Designing a minibinder for a glutaredoxin

How can a small helical protein grip a surface that mixes exposed aromatic rings with charged and polar groups? Rings favor burial, while buried charges need partners to make up for lost water. This is the problem posed by our target, a glutaredoxin from Gammaproteobacteria. All structures and binding effects here are computed, and none is an experimental finding.

Target sequence: MKVELFTLSWCPYCLRARALLDRYGVEYEDIPLDGDPDRRKAIQARSGRTTLPQLFVDGRHIGDCEEMLALDRSGRLHKILRPE

Starting 88-residue binder: GVKMKIKELIKKVKKATKNEVENPVALALEVTYYVEGLRKKRIKVSKKDAEELIKAAAEFNRKYFGGYESDVKQLVKFLKEELGEIIQ

Co-folded model of the target and the binder:
Amino acid sequence: MKVELFTLSWCPYCLRARALLDRYGVEYEDIPLDGDPDRRKAIQARSGRTTLPQLFVDGRHIGDCEEMLALDRSGRLHKILRPE
Amino acid sequence: GVKMKIKELIKKVKKATKNEVENPVALALEVTYYVEGLRKKRIKVSKKDAEELIKAAAEFNRKYFGGYESDVKQLVKFLKEELGEIIQ
Repeated sequence: MKVELFTLSWCPYCLRARALLDRYGVEYEDIPLDGDPDRRKAIQARSGRTTLPQLFVDGRHIGDCEEMLALDRSGRLHKILRPE
Repeated sequence: GVKMKIKELIKKVKKATKNEVENPVALALEVTYYVEGLRKKRIKVSKKDAEELIKAAAEFNRKYFGGYESDVKQLVKFLKEELGEIIQ
């Protein structure tokens, strides 16, 4: 399972998303996009979003911080983050 | 701890925007943790000071952290939410 969190260096919602993933104990790659407009555009195209953070699992777009928190509250995030 | 008064932080951020600073990420984190600390300790601030800090933080972000208006708007949203809980 490949977990990727695309972030910015000054992004309070990225801090929250990191804390959430840390609580699950999953390994993830934190990928800052500061100063990388080409990669920023690629992530915008893949997610349909202009903001960060954006979480991807096995290349599938999962959501931003608010969506991750909603999935956690509904019990659905743990199913996404548990490998079989 | 929130030892520093909000007006002192506003001046520090404005100075960092006017001048070059060595570690803008450190100041950015300081702003974030300061605002969260005020909220956690229920330390009230004036509406004017909250608005001044938000404006100063937005300008600092534009100088050091990108050029994406969506990122600035997201920071402003966060700061409005946190500071709004503690307006006098």

The target's site includes L8, S9, W10, C11, T50, T51 and L52 in loops, and P12, Y13, L15, R16, P37, R40 and E66 in helices. Each round makes replacements in the binder and compares the result with the running best, initially the starting design.

Problem: What follows from V31I, Y68T and E81P? V31 in helix 2 rests against target W10, loop residue Y68 grazes target P37 and R40, and E81 in helix 4 hydrogen-bonds to target Y13.

Solution: The set is predicted to weaken binding greatly and is dropped. No reliable pose emerges. Proline cannot keep the side-chain hydrogen bond and may distort the helix.

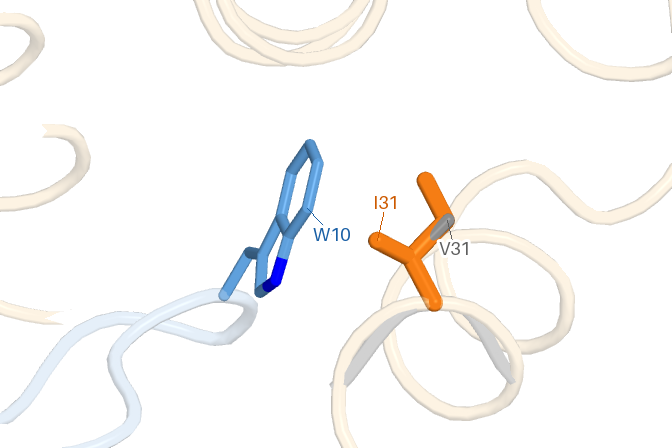
V31I beside target W10, laid onto the earlier pose, with the old side chain gray, the new one orange and target residues blue. These views use one predicted model apiece and draw its polar contacts as dashes; the text follows the consensus of the predictions, so the two can differ.

Problem: How do T32W, F60R and F65T fare? T32 in helix 2 hydrogen-bonds to target W10 and touches P12 and L15. F60 in helix 3 and F65 in a loop both lie against that W10.

Solution: Predicted binding weakens sharply, with no dependable placement, so the start stays. Removing these phenyl rings probably uncovers the target's tryptophan, and W32 may crowd it.

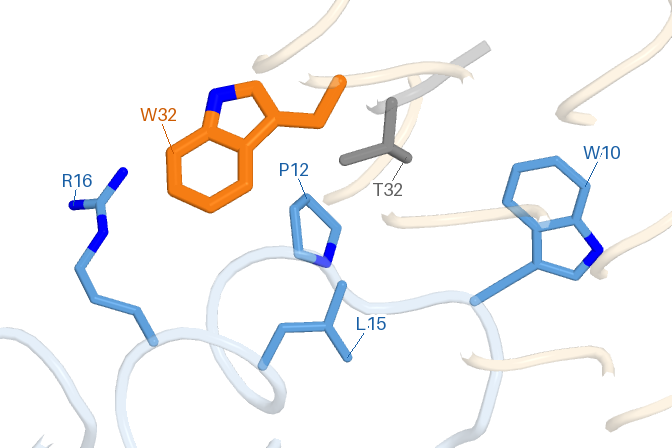
T32W with target W10, P12, L15 and R16.

Problem: What about A28I with F78G? A28 in helix 2 contacts target W10 and hydrogen-bonds to it through the backbone. F78 in helix 4 covers target P12, Y13 and R16.

Solution: The pair is predicted to weaken binding and is set aside. The pose is uncertain, but glycine offers no side chain to cover that patch and tends to loosen helices.

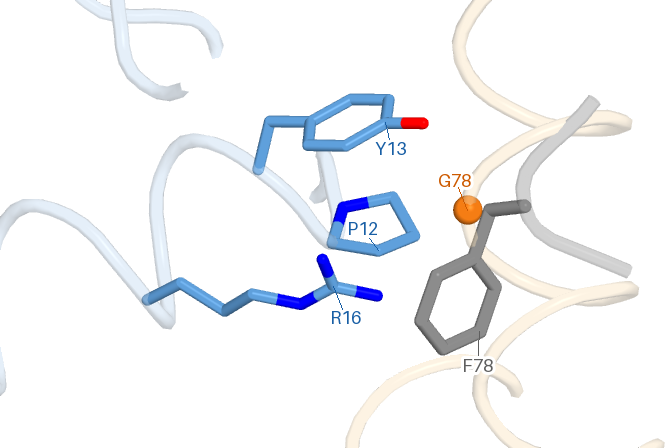
F78G with target P12, Y13 and R16.

Problem: Both F60 and F65 border target W10. What happens with F60R and F65Y?

Solution: Binding is predicted to weaken, and neither is kept. The model cannot settle on a pose. A charge and a hydroxyl may be poorly accommodated in this nonpolar lining.

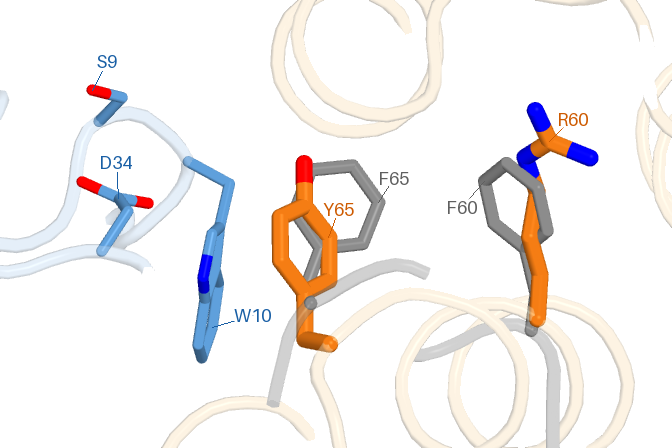
F65Y and F60R with target S9, W10 and D34.

Problem: V25 in helix 2 skims target S9, and N61 in helix 3 sits against target W10. What do V25A and N61I do?

Solution: Together they are predicted to strengthen binding, giving a new running best. A25 lightly touches target S9 and W10, and I61 keeps the W10 contact. Binder L29 and D71 now reach W10, and Q74 reaches target T51. Meanwhile, V31 loses its contact with W10, and A28 and T32 lose their hydrogen bonds to it. The gain may come from reseating the ring in a more nonpolar pocket.

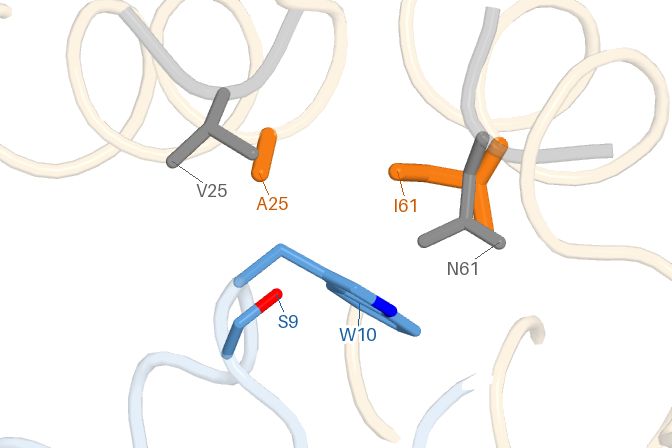
N61I and V25A with target S9 and W10.

Problem: Where do A25L and D71P lead? A25 brushes target S9 and W10, while D71 in helix 4 touches that W10 and forms a salt bridge with target R40.

Solution: The prediction is much weaker binding without a trustworthy pose, so both are discarded. Proline removes the charge pairing and may strain the helix.

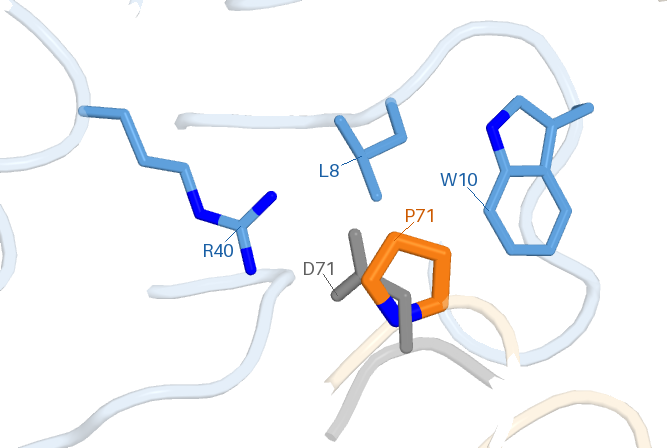
D71P laid onto the earlier pose, with target L8, W10 and R40.

Problem: What is the effect of Y68W, D71K and E81W? Y68 leans on target R40, with which D71 pairs. E81 hydrogen-bonds to target Y13 but lies near the like charge of target E66.

Solution: They are predicted to weaken binding heavily and are not retained. No firm pose results. Lysine facing arginine would turn attraction into repulsion, though the bulky tryptophans may contribute.

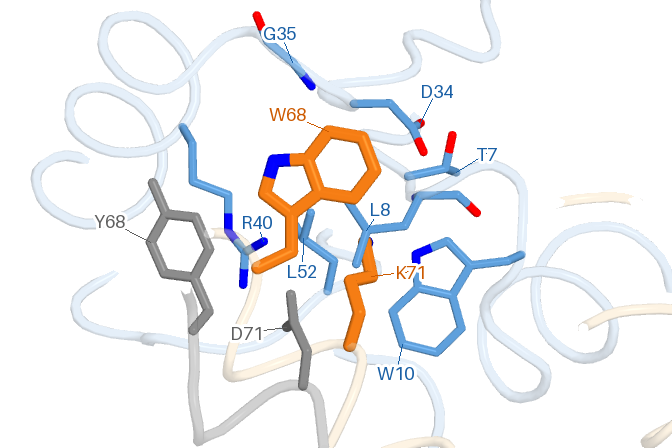
D71K and Y68W laid onto the earlier pose, with target residues including L8, W10 and R40.

Problem: D71 pairs with target R40, and F78 spans target P12, Y13 and R16. How does the binder respond to D71S and F78V?

Solution: Modelled binding weakens greatly, the placement is unreliable, and the running best stands. Serine lacks the charge, and valine probably covers too little of the patch.

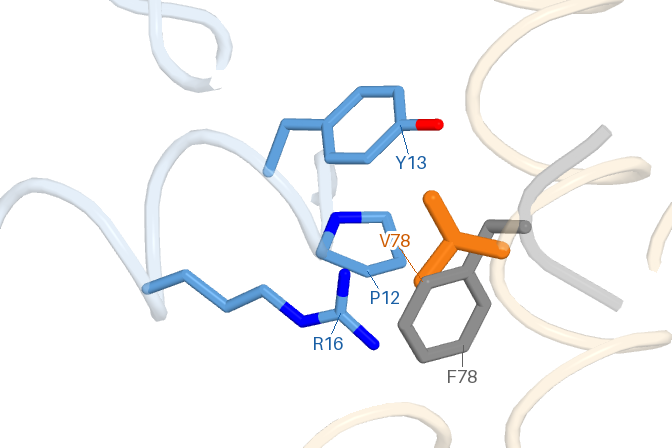
F78V with target P12, Y13 and R16.

Problem: What comes of I61Q, S70T and F78Q? I61 adjoins target W10, S70 in helix 4 grazes target R40, T50 and T51, and F78 covers the target's P12 patch.

Solution: This combination is predicted to weaken binding severely and is dropped. Its pose is unresolved. A flexible polar amide may be a poor substitute for the ring at 78.

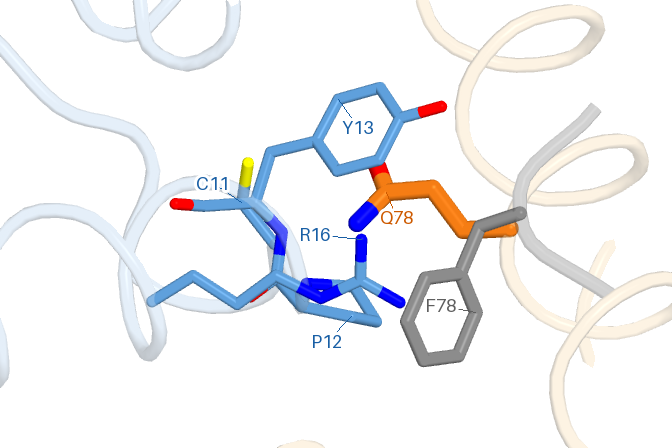
F78Q with target C11, P12, Y13 and R16.

Problem: Q74 in helix 4 touches target Y13 and T51 and hydrogen-bonds to the backbone of target L52. With F78 also against Y13, what do Q74L and F78L bring?

Solution: Far weaker binding is predicted, with no credible pose, so neither stays. Leucine's side chain cannot supply the hydrogen bond at 74 or a flat face at 78.

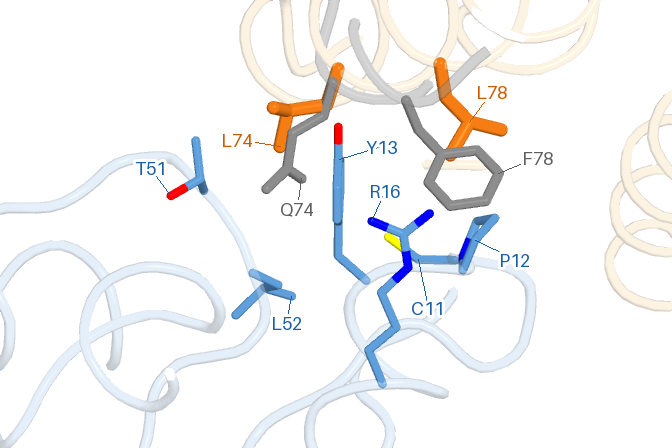
Q74L and F78L with target C11, P12, Y13, R16, T51 and L52.

Problem: A28 touches target W10, and S70 only skims target R40, T50 and T51. How do A28M and S70D fare?

Solution: The pair is predicted to strengthen binding and joins the running best. M28 lies against target W10, and D70 hydrogen-bonds to target T50. Binder A25 now settles onto target S9 and W10, and T32 contacts target L15. Methionine may fill space around the ring while aspartate secures the polar edge, but their shares cannot be separated.

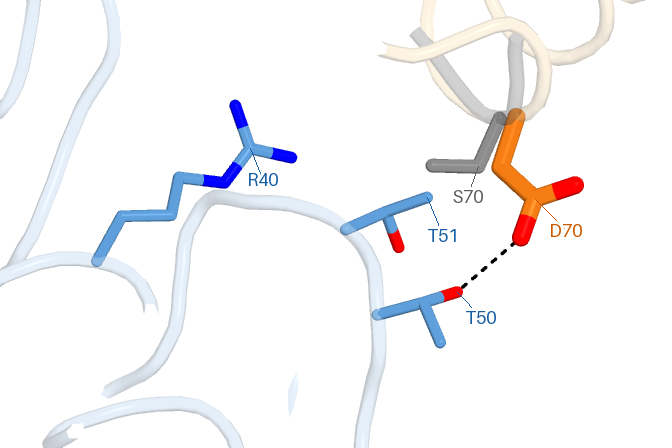
S70D with target R40, T50 and T51.

Problem: What follows from A25T, I61N and E82V? A25 meets target S9 and W10, I61 meets W10, and E82 in helix 4 forms a salt bridge with target R16.

Solution: Predicted binding strengthens, and all three are carried forward. T25 and the restored N61 keep those contacts. V82 hardly reaches target R16, but binder E81 takes over the salt bridge, which may offset the loss. The contacts do not clearly explain the gain.

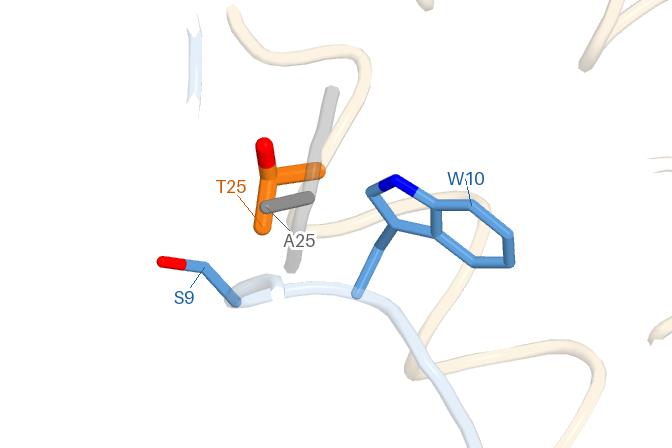
A25T with target S9 and W10.

Problem: N61 flanks target W10. F78 covers target P12, Y13 and R16, now with a backbone hydrogen bond to Y13. What do N61M and F78M do?

Solution: They are predicted to weaken binding substantially and are left out. No pose is dependable. Methionine is nonpolar, but may be too flexible to stand in for the ring at 78.

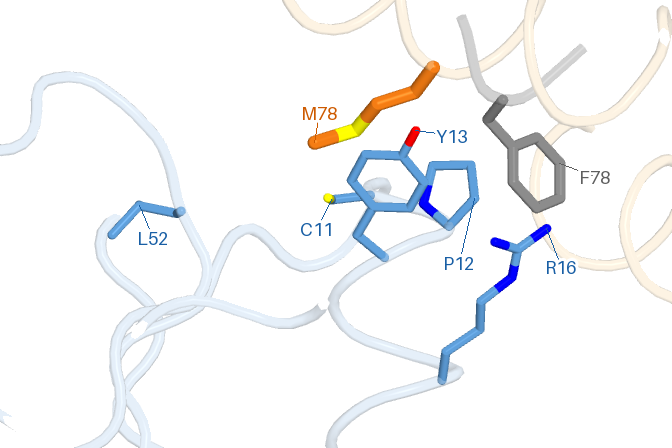
F78M with target C11, P12, Y13, R16 and L52.

Problem: How about D71M, F78D and E81D? D71 pairs with target R40, F78 covers the target's P12 patch, and E81 pairs with target R16.

Solution: Computed binding weakens drastically, with no settled pose, and the set is dropped. Losing the charge at 71 and bringing one onto the largely nonpolar patch at 78 are both plausible causes.

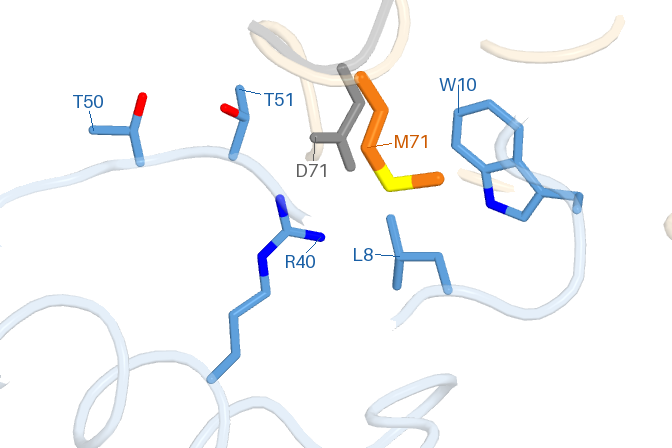
D71M laid onto the earlier pose, with target L8, W10, R40, T50 and T51.

Problem: L29 in helix 2 contacts target W10, D70 hydrogen-bonds to target T50, and F78 lies against target P12, Y13 and R16. What results from L29D, D70G and F78Y?

Solution: Binding is predicted to weaken greatly, so none is kept. The pose is uncertain. Aspartate beside the tryptophan and the lost hydrogen bond could explain this even if tyrosine were tolerated.

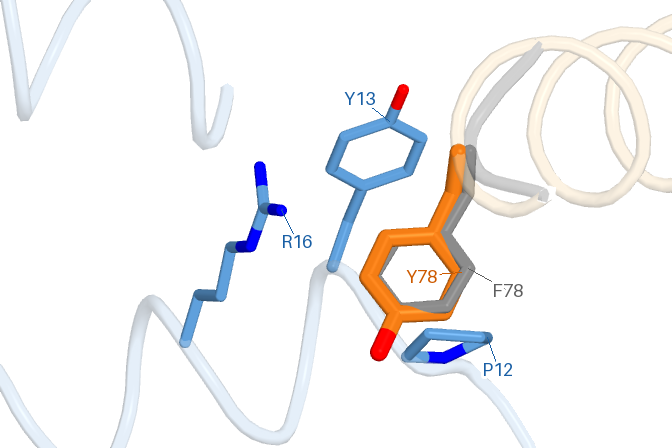
F78Y with target P12, Y13 and R16.

Problem: What happens when Q74N and E81D each shorten a side chain by one carbon? Q74 touches target Y13 and hydrogen-bonds to target T51 and the L52 backbone, while E81 pairs with target R16.

Solution: The changes are predicted to weaken binding and are not adopted. N74 still touches target Y13 but loses the hydrogen bonds. D81 loses the salt bridge and merely grazes Y13. The functional groups are unchanged, so reach appears to matter.

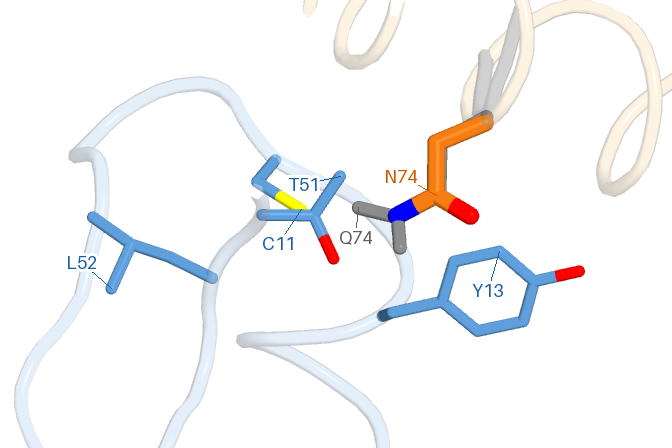
Q74N with target C11, Y13, T51 and L52.

Problem: How do L29I, E36K and D71L fare? L29 and D71 touch target W10. E36 in helix 2 forms a salt bridge with target R16, as D71 does with target R40.

Solution: The model predicts much weaker binding and finds no reliable pose, leaving the running best unchanged. Both arginines lose an acidic partner, and K36 probably repels target R16.

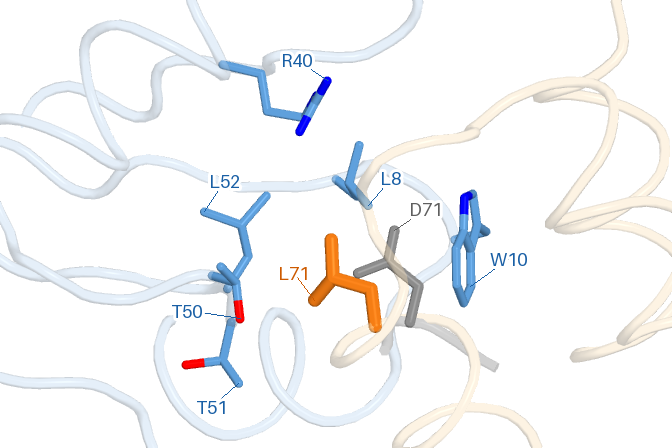
D71L with target L8, W10, R40, T50, T51 and L52.

Problem: Y68 rests on target R40, D70 hydrogen-bonds to target T50, and F78 covers the target's P12 patch. What do Y68F, D70E and F78I yield?

Solution: They are predicted to weaken binding by a large margin and are discarded. No pose is convincing. Glutamate may overshoot the threonine, and branched isoleucine may fit the patch poorly.

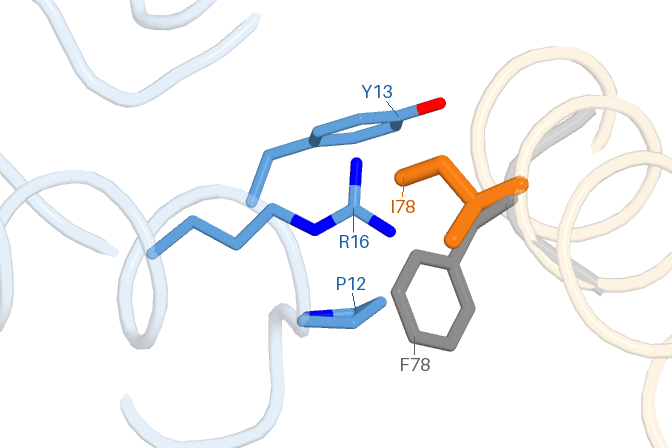
F78I laid onto the earlier pose, with target P12, Y13 and R16.

The overall best differs from the start by V25T, A28M, S70D and E82V. It is predicted to bind far more strongly than the start, with a confidently modelled interface.

Final binder: GVKMKIKELIKKVKKATKNEVENPTALMLEVTYYVEGLRKKRIKVSKKDAEELIKAAAEFNRKYFGGYEDDVKQLVKFLKEVLGEIIQ

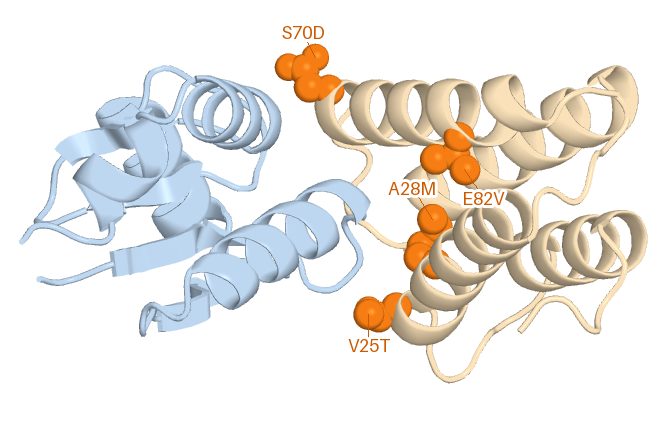
The whole final complex, with the target pale blue, the binder pale orange and side chains that differ from the start as orange spheres.

What does this target want? The predictions favor a largely nonpolar enclosure for target W10, built from binder M28, L29, F65 and L75 and bordered by T25, N61 and D71. Position 61 accepts asparagine or isoleucine. They also favor phenylalanine at 78 over target P12, Y13 and R16. Every variant replacing F78 or D71 is predicted to bind more weakly, although each carries other replacements too.

Around this core, the predictions favor polar groups of matching charge and length: binder D70 for target T50, D71 for target R40, Q74 for target T51 and the L52 backbone, E36 and E81 for target R16, and K77 for target E66. They argue against proline in helix 4, lysine facing the target's arginines, new charges in the lining around the tryptophan, and shortening the side chains at 74 and 81 together.